Designing an antibody against a Staphylococcus pseudintermedius insulinase family protein

The target is an insulinase family protein from Staphylococcus pseudintermedius, possibly a single domain of it: MKVTKLFYADLDQNLYNLFQNEIKVTYFNKSDSYINQIKAVVNIGGYQYQTGAAHFIEHLKFWKENNNLYDLMNYFGTIMNANTTEYETNFLLYCSKENTVSTLTNFTSYLLNHSYTIEEFNKEKKIILNEVKGYHSILVDENEKLEYVKKIIGDENQINDISKRYLENLSSICYQKRNS

The starting antibody Fv, with its heavy and light chains each numbered sequentially: VH: EVQLVESGPALVKPTQTLTLTCSFSGFSLSTSGVRVSWIRQPPGKALEWLALILYFRSKDYITYSSSLKTRLTISKDTSKSQVVLTMTNMDPVDTATYYCARLGSRGPHLQNSFGLWGRGTLVTVSS VL: QPVLTQPPSASGTPGQRVTISCSGSSSDIEILYISWYQQVPGTAPKLLIYGNSYRPSGVPDRFSGSKSATSASLAISGLQSEDEADYYCAAQDLSNGNTWVFGGGTKLTVL

Folding the sequences together gives this model.
Amino acid sequence: MKVTKLFYADLDQNLYNLFQNEIKVTYFNKSDSYINQIKAVVNIGGYQYQTGAAHFIEHLKFWKENNNLYDLMNYFGTIMNANTTEYETNFLLYCSKENTVSTLTNFTSYLLNHSYTIEEFNKEKKIILNEVKGYHSILVDENEKLEYVKKIIGDENQINDISKRYLENLSSICYQKRNS
Amino acid sequence: EVQLVESGPALVKPTQTLTLTCSFSGFSLSTSGVRVSWIRQPPGKALEWLALILYFRSKDYITYSSSLKTRLTISKDTSKSQVVLTMTNMDPVDTATYYCARLGSRGPHLQNSFGLWGRGTLVTVSS
Amino acid sequence: QPVLTQPPSASGTPGQRVTISCSGSSSDIEILYISWYQQVPGTAPKLLIYGNSYRPSGVPDRFSGSKSATSASLAISGLQSEDEADYYCAAQDLSNGNTWVFGGGTKLTVL
């Protein structure tokens, strides 16, 4: 993996171009805090491909060789969150300054993984199907929630129609390693 | 059914060592990322976090409350489904209900919350 | 290590909305994920809110959580007599990895 550090003086922040497909990783080094923020933005969202695919790939990015990224982040004591919007997938991590390099290195290795076991695929598929059911039972703003489900997550039939091979191919396209 | 049950002595004399056991069912400490913690509560007072043990890549990792670190030891016995807390040099101010609890292991919001608690065990430190 | 400060007590009458605050000692509360616990006297704490605003299965929707840049809040709408309990906020101390802090607790009385 090649990491290119960029400094934008008018934004006062460092950017790392880790991937060819406009993945932006922002690193905030705040001198009066013991906590660093890592933000990665990937140009894959719910409107671009088969309904549910981008969100499903987001879930799959938590797996590499039967190891779950949450287990690793729990070991570092790192808080991690991800979401898929209409046009982007976002990852946000908060970690100690001591663990920032290890967190970033391991996090990016999961983003660059494009091969998943059938067990990993089925585990995440079940979690996503439960998310759909959860929206059914607690929806208060039905129009916004229904639109989010329809366009980002998909319904049960759309999720069941997504193949592992399709997601692996789409992952390799959208989460590409930067060309040297 | 997932459960946690604390056990240990109800009465300890000052300067003695306290040993508490958290017995659990419905999950394994051999599962990577599983975290079990001890928390205490003196009568009528606030909750105080004590210690945490997690299993990751064939090793156990441990953190302690900074103020009590020199008095605490946490360990596990995976074959017995138990986590053990040892606290040395007990004092009357250590009188509290001691809880074991499990953190959420996976999920963007659950990983830092104590979702499962034991019933607690009261330990009184008195001469 | 962050310090989480709660009011020591709160009160309300049945049907009212009550808010319990949890303020941080530093700007780090802006990025922390706050959880809330309900403890009925004589019982173990129970997870009520996680990730600032999410409810576990089985928690009534009259309980809600929110967070601003400077504080977190637990709100109880339609207050009921069984809501009389102690309420604690908690957060991971991110500067020390896998370490945790609790707020001082708030005793809620239903009048």

Every structure and effect on binding here is computed, not measured.

After heavy N112D, does the binder hold the target more or less avidly? Far less, the prediction says. Heavy N112 only grazes target I79, and the mutant has no reliable pose. Aspartate is nearly the same shape, so its charge may be unwelcome near that hydrophobic residue. The starting design remains the running best.

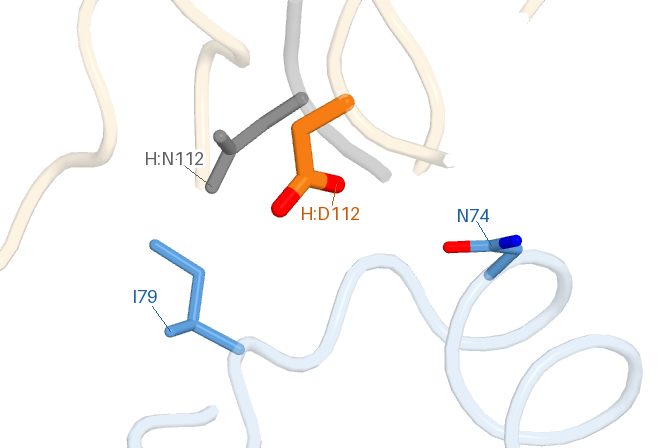
Heavy N112D beside target N74 and I79, with the old side chain gray, the new one orange and the target's residues blue. Each close-up shows one of several predicted models, with close polar atoms joined by dashes; the text follows the consensus of the predictions, so the two can differ.

Is heavy R35M/light Q92R likely to hurt the interaction? No, it is predicted to help, and this mutant becomes the running best. Heavy M35 gives up arginine's hydrogen bond to target N74 but lies against both N74 and Y75. Light Q92 bonded to the backbone of target G77, whereas the longer R92 rests on G77 and bonds to the backbones of N74 and Y75. The pose shifts, bringing heavy L52 onto target Y75 and heavy L54 onto target L72, while heavy Q111 loses its hydrogen bonds. Better cover of this helix may explain the gain, though neither mutation can be credited alone.

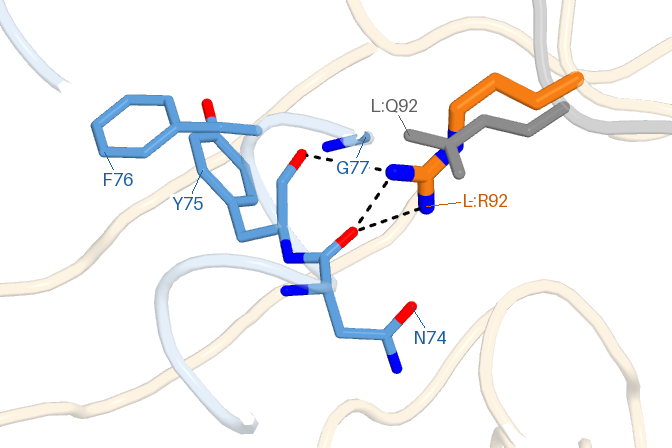
Light Q92R near target N74, Y75 and G77, with the old binder laid onto the new pose.

What does heavy R57Y/Y61N do to complex formation? It is predicted to disfavour it. Heavy Y57 hydrogen-bonds to target N67 but cannot keep arginine's salt bridge to target E65. The smaller heavy N61 still touches target Y75 but lets go of L72. As the pose moves, heavy M35, L52 and L54 also lose contacts with that pair, probably outweighing the new hydrogen bonds.

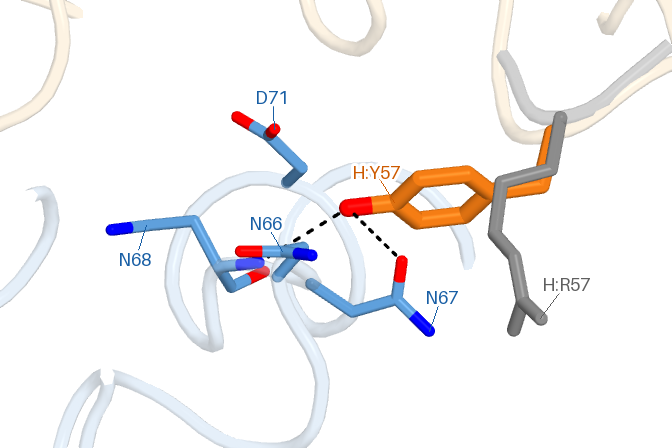
Heavy R57Y near target N67 and N68, with the old binder laid onto the new pose.

Does heavy L103K/light R92Y push affinity up or down? Sharply down, as modelled, with no dependable pose. Heavy L103 has no steady target contact, but a lysine there might disturb its loop. Tyrosine at light 92 is also unlikely to reproduce arginine's bonds to the backbone of target N74 and Y75.

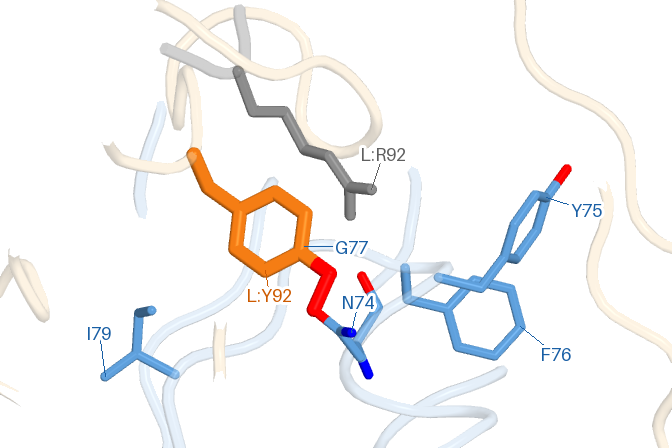
Light R92Y beside target N74, Y75 and G77.

With heavy Q111H/light Y33L, should we expect the binder to improve? No, expect a decline. Heavy 111 touches target N74 before and after, light 33 likewise stays against target I79, and heavy S32 even gains a hydrogen bond to target N67. The contacts do not explain this result.

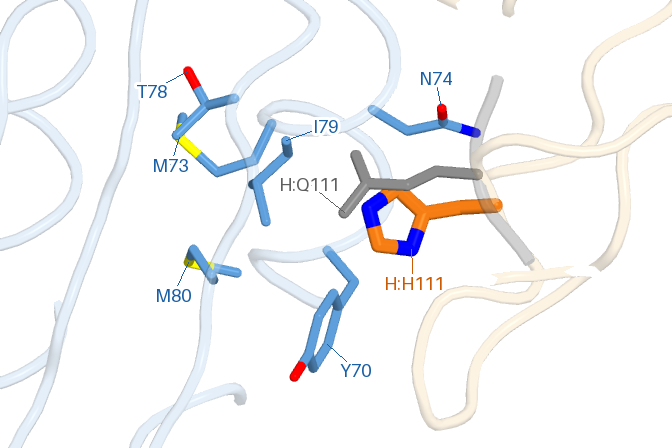
Heavy Q111H beside target Y70, N74 and I79.

How does heavy Y61F/light R92N affect recognition of the target? Predicted recognition suffers badly, and no convincing pose emerges. Heavy 61, which sits against target L72 and Y75, keeps its ring but loses its hydroxyl. Asparagine at light 92 is probably too short to reach the backbone that arginine holds. Both mutants that replace this arginine fare very poorly, although each carries a second mutation.

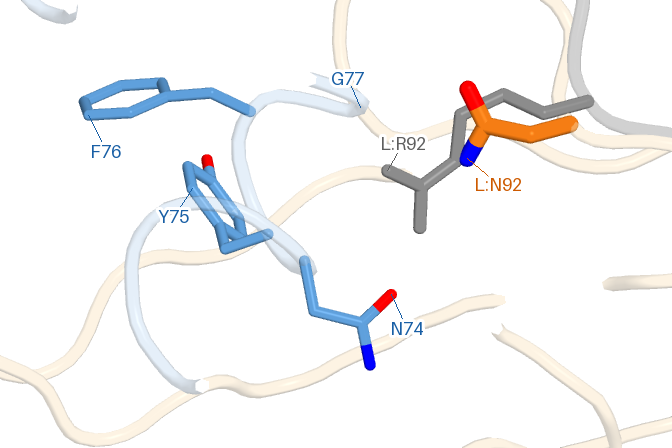
Light R92N near target N74, Y75 and G77, with the mutant laid onto the earlier pose.

After heavy N112V/light Y33G, is binding more or less avid? More avid, by prediction, making this the running best. Heavy V112 settles against target N74, which the asparagine only brushed, and heavy L110 picks up target Y70. Light G33 gives up the tyrosine's contact with target I79, and heavy Q111 leaves target N74. A compact, uncharged valine and the removal of a bulky ring may together let the heavy loop sit better.

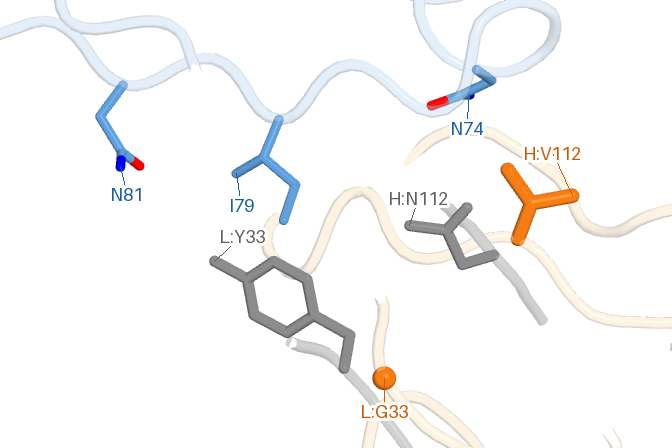
Heavy N112V and light Y33G with target N74, I79 and N81.

Is heavy G33P likely to hurt the interaction? Yes, severely, according to the model, which finds no trustworthy pose. Heavy G33 hardly touches target D71, so the likelier cause is the backbone: proline forbids many conformations open to glycine and may distort the loop.

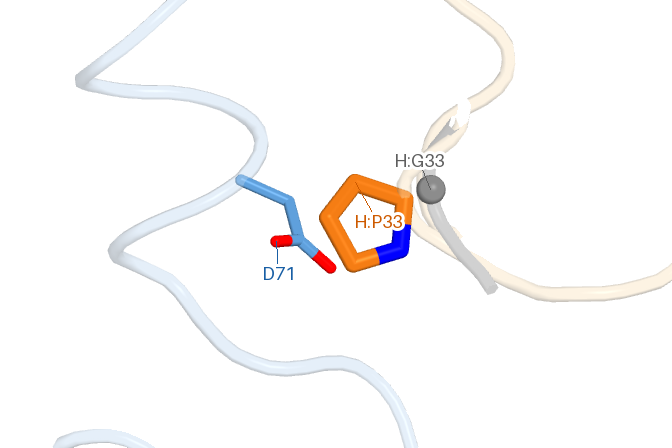
Heavy G33P near target D71, with the mutant laid onto the earlier pose.

What happens to complex formation with light S27N/L32F? It is predicted to be about the same, so the running best stands. Light 27 makes no lasting contact in either form. Light F32 reaches target I35, G77 and I79, where leucine had no steady partner, yet the extra packing brings no clear benefit.

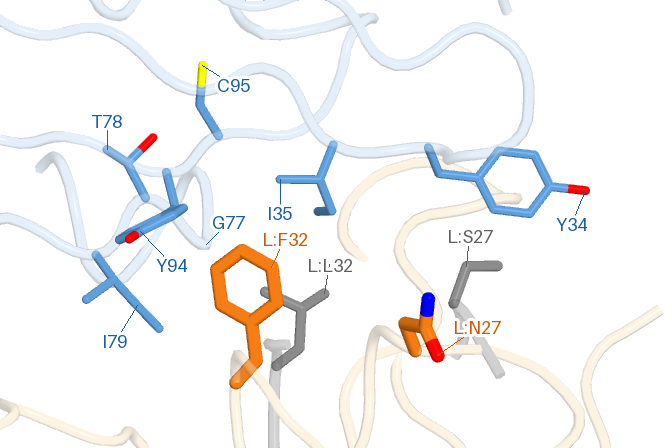
Light S27N/L32F with target I35, G77 and I79.

Does heavy L52R/L54I move affinity up or down? Far down, in the prediction, leaving no credible pose. Both leucines cover target Y75, and heavy L54 also meets target L72. Arginine brings bulk and charge into this hydrophobic patch, while isoleucine branches closer to the backbone, and either could spoil the fit.

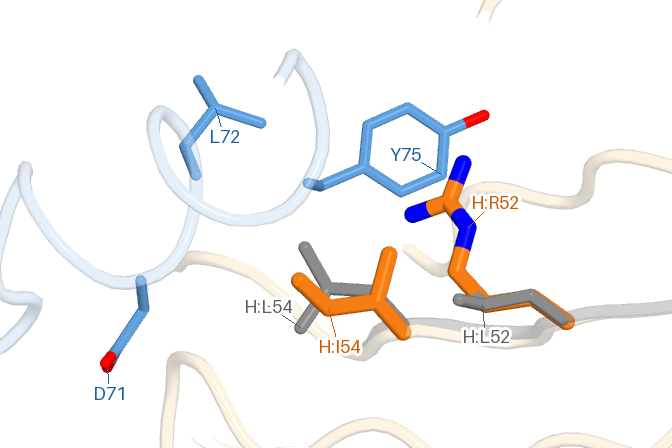
Heavy L52R/L54I near target L72 and Y75, with the mutant laid onto the earlier pose.

Should we expect an improvement from heavy F56I/Y61K? No, expect a steep decline, with the pose left uncertain. Heavy F56 spreads across target N67, N68, D71 and L72, and heavy Y61 covers target L72 and Y75. A smaller isoleucine and a charged lysine probably cannot replace those two broad rings.

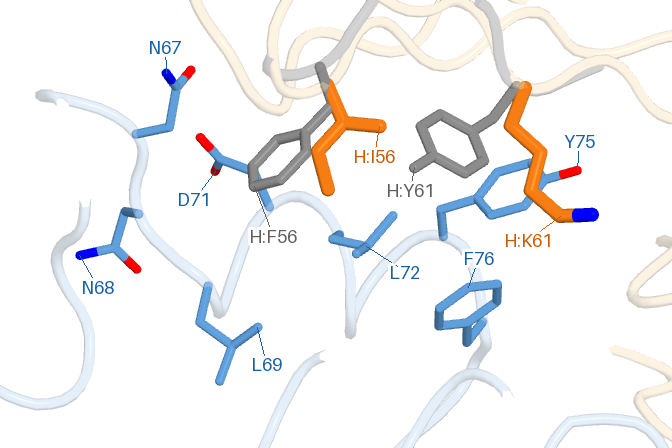
Heavy F56I/Y61K near target N67, D71, L72 and Y75, with the mutant laid onto the earlier pose.

What is the effect of light L94P on recognition? Modelled recognition improves, and the mutant becomes the running best. Light L94 only skims target I35 and S96, whereas proline rests on target Y34. Light D28 gains packing with target S33, light I31 with target Y94, and heavy Q111 with target I79. Proline stacks well on aromatic rings and may also steady the loop. As a lone mutation, it earns the credit.

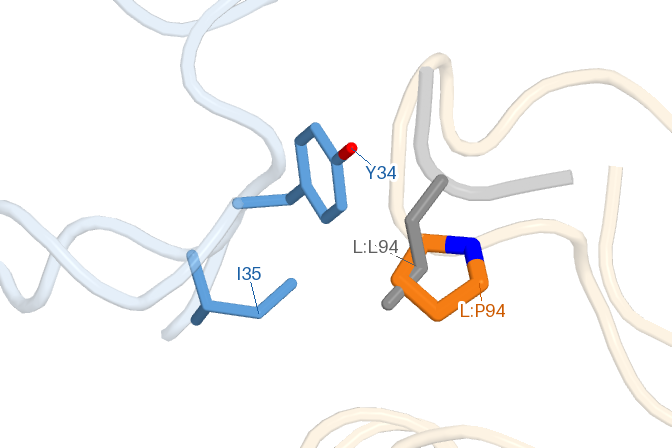
Light L94P beside target Y34 and I35.

After heavy F56L/R106Q, does the binder grip more or less avidly? Much less, by the computation. The pose shifts, and heavy L56 meets only target Y70 in place of the ring's broad footprint. Heavy Q106 removes a positive charge near target K123 and touches target I138, but heavy R57 loses its salt bridge to target E65. Any relief from repulsion seems too small to cover the losses.

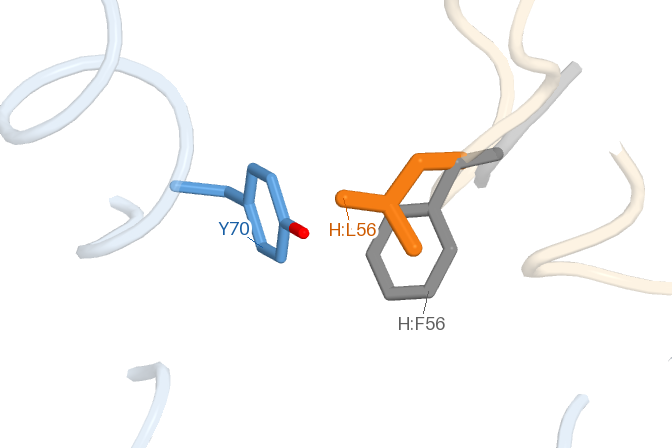
Heavy F56L near target Y70, with the old binder laid onto the new pose.

Is heavy H109R/light D28E likely to damage the interaction? Yes, the predicted damage is large. Heavy 109 has no steady contact either way. Light D28 hydrogen-bonds to target S33 and the backbone of Y34 and lies against I35, and glutamate keeps none of this in the shifted pose. The charge is unchanged, so length may be what matters, though the new arginine could contribute.

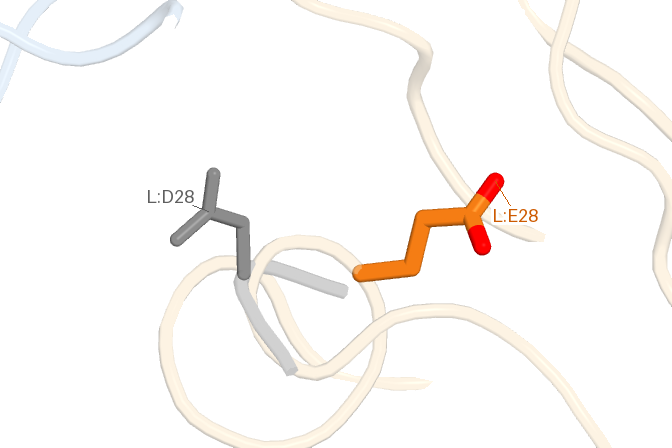
Light D28E, with the old binder laid onto the new pose and no target residue close enough to draw.

How does complex formation respond to heavy V112G/light S95N? It is predicted to be essentially unaffected, and the running best is kept. Heavy G112 trades valine's packing on target N74 for a backbone hydrogen bond to it, while light N95 touches target Y34 as serine did. Light R92 gains a bond to target N74 and loses one to Y75, so the exchanges seem to cancel.

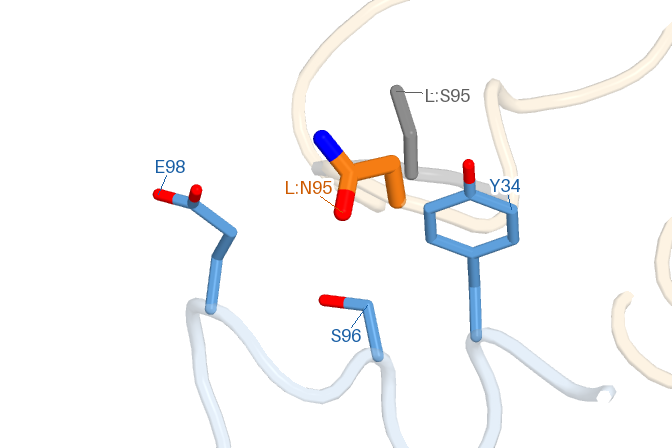
Light S95N beside target Y34, S96 and E98.

Does light P94K/G97A send affinity up or down? Steeply down, as computed, and no pose is reliable. Lysine removes the proline that rests on target Y34. Light G97 sits just within reach of target Y75, F76, G77, S96 and N99, where even a methyl group might crowd the interface or strain the loop.

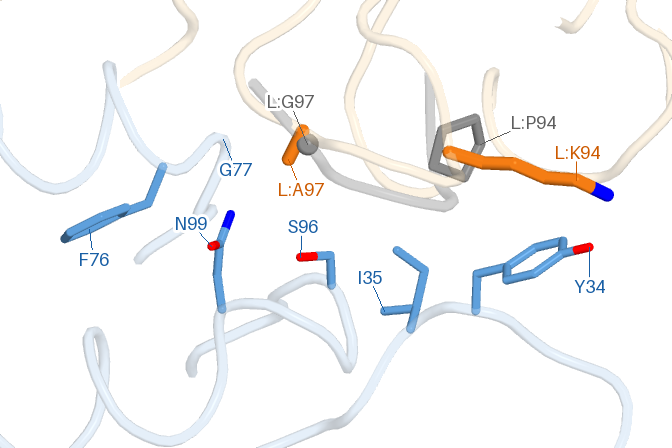
Light P94K/G97A near target Y34, F76, G77 and S96, with the mutant laid onto the earlier pose.

The best design overall carries heavy R35M/N112V and light Y33G/Q92R/L94P. It is predicted to bind far better than the start, with moderate confidence in its modelled interface: VH: EVQLVESGPALVKPTQTLTLTCSFSGFSLSTSGVMVSWIRQPPGKALEWLALILYFRSKDYITYSSSLKTRLTISKDTSKSQVVLTMTNMDPVDTATYYCARLGSRGPHLQVSFGLWGRGTLVTVSS VL: QPVLTQPPSASGTPGQRVTISCSGSSSDIEILGISWYQQVPGTAPKLLIYGNSYRPSGVPDRFSGSKSATSASLAISGLQSEDEADYYCAARDPSNGNTWVFGGGTKLTVL

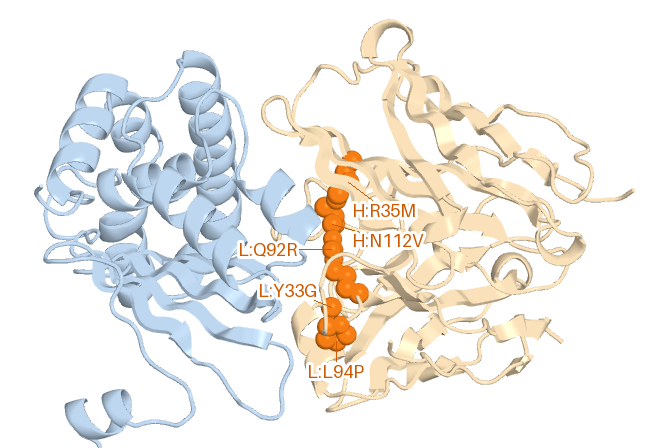
The final complex, with the target pale blue, the binder pale orange and side chains that differ from the start as orange spheres.

The predictions favour a binder that wraps the target helix bearing L72, N74 and Y75. That means hydrophobic side chains at heavy 35, 52 and 54, aromatic rings at heavy 56 and 61, and arginine at light 92 to bond with the target backbone. On the flanks, they favour arginine at heavy 57 for target E65, the short aspartate at light 28 for target S33 and Y34, and proline at light 94 against target Y34. Heavy 112 appears to suit a small, uncharged residue such as valine or glycine, and light 33 can do without its ring.

The clearest things to avoid are aspartate at heavy 112 and proline at heavy 33. Paired mutations also argue, less directly, against putting charge beside target Y75 at heavy 52 or 61, shrinking the heavy-chain rings, replacing light R92, lengthening light D28 or enlarging light G97.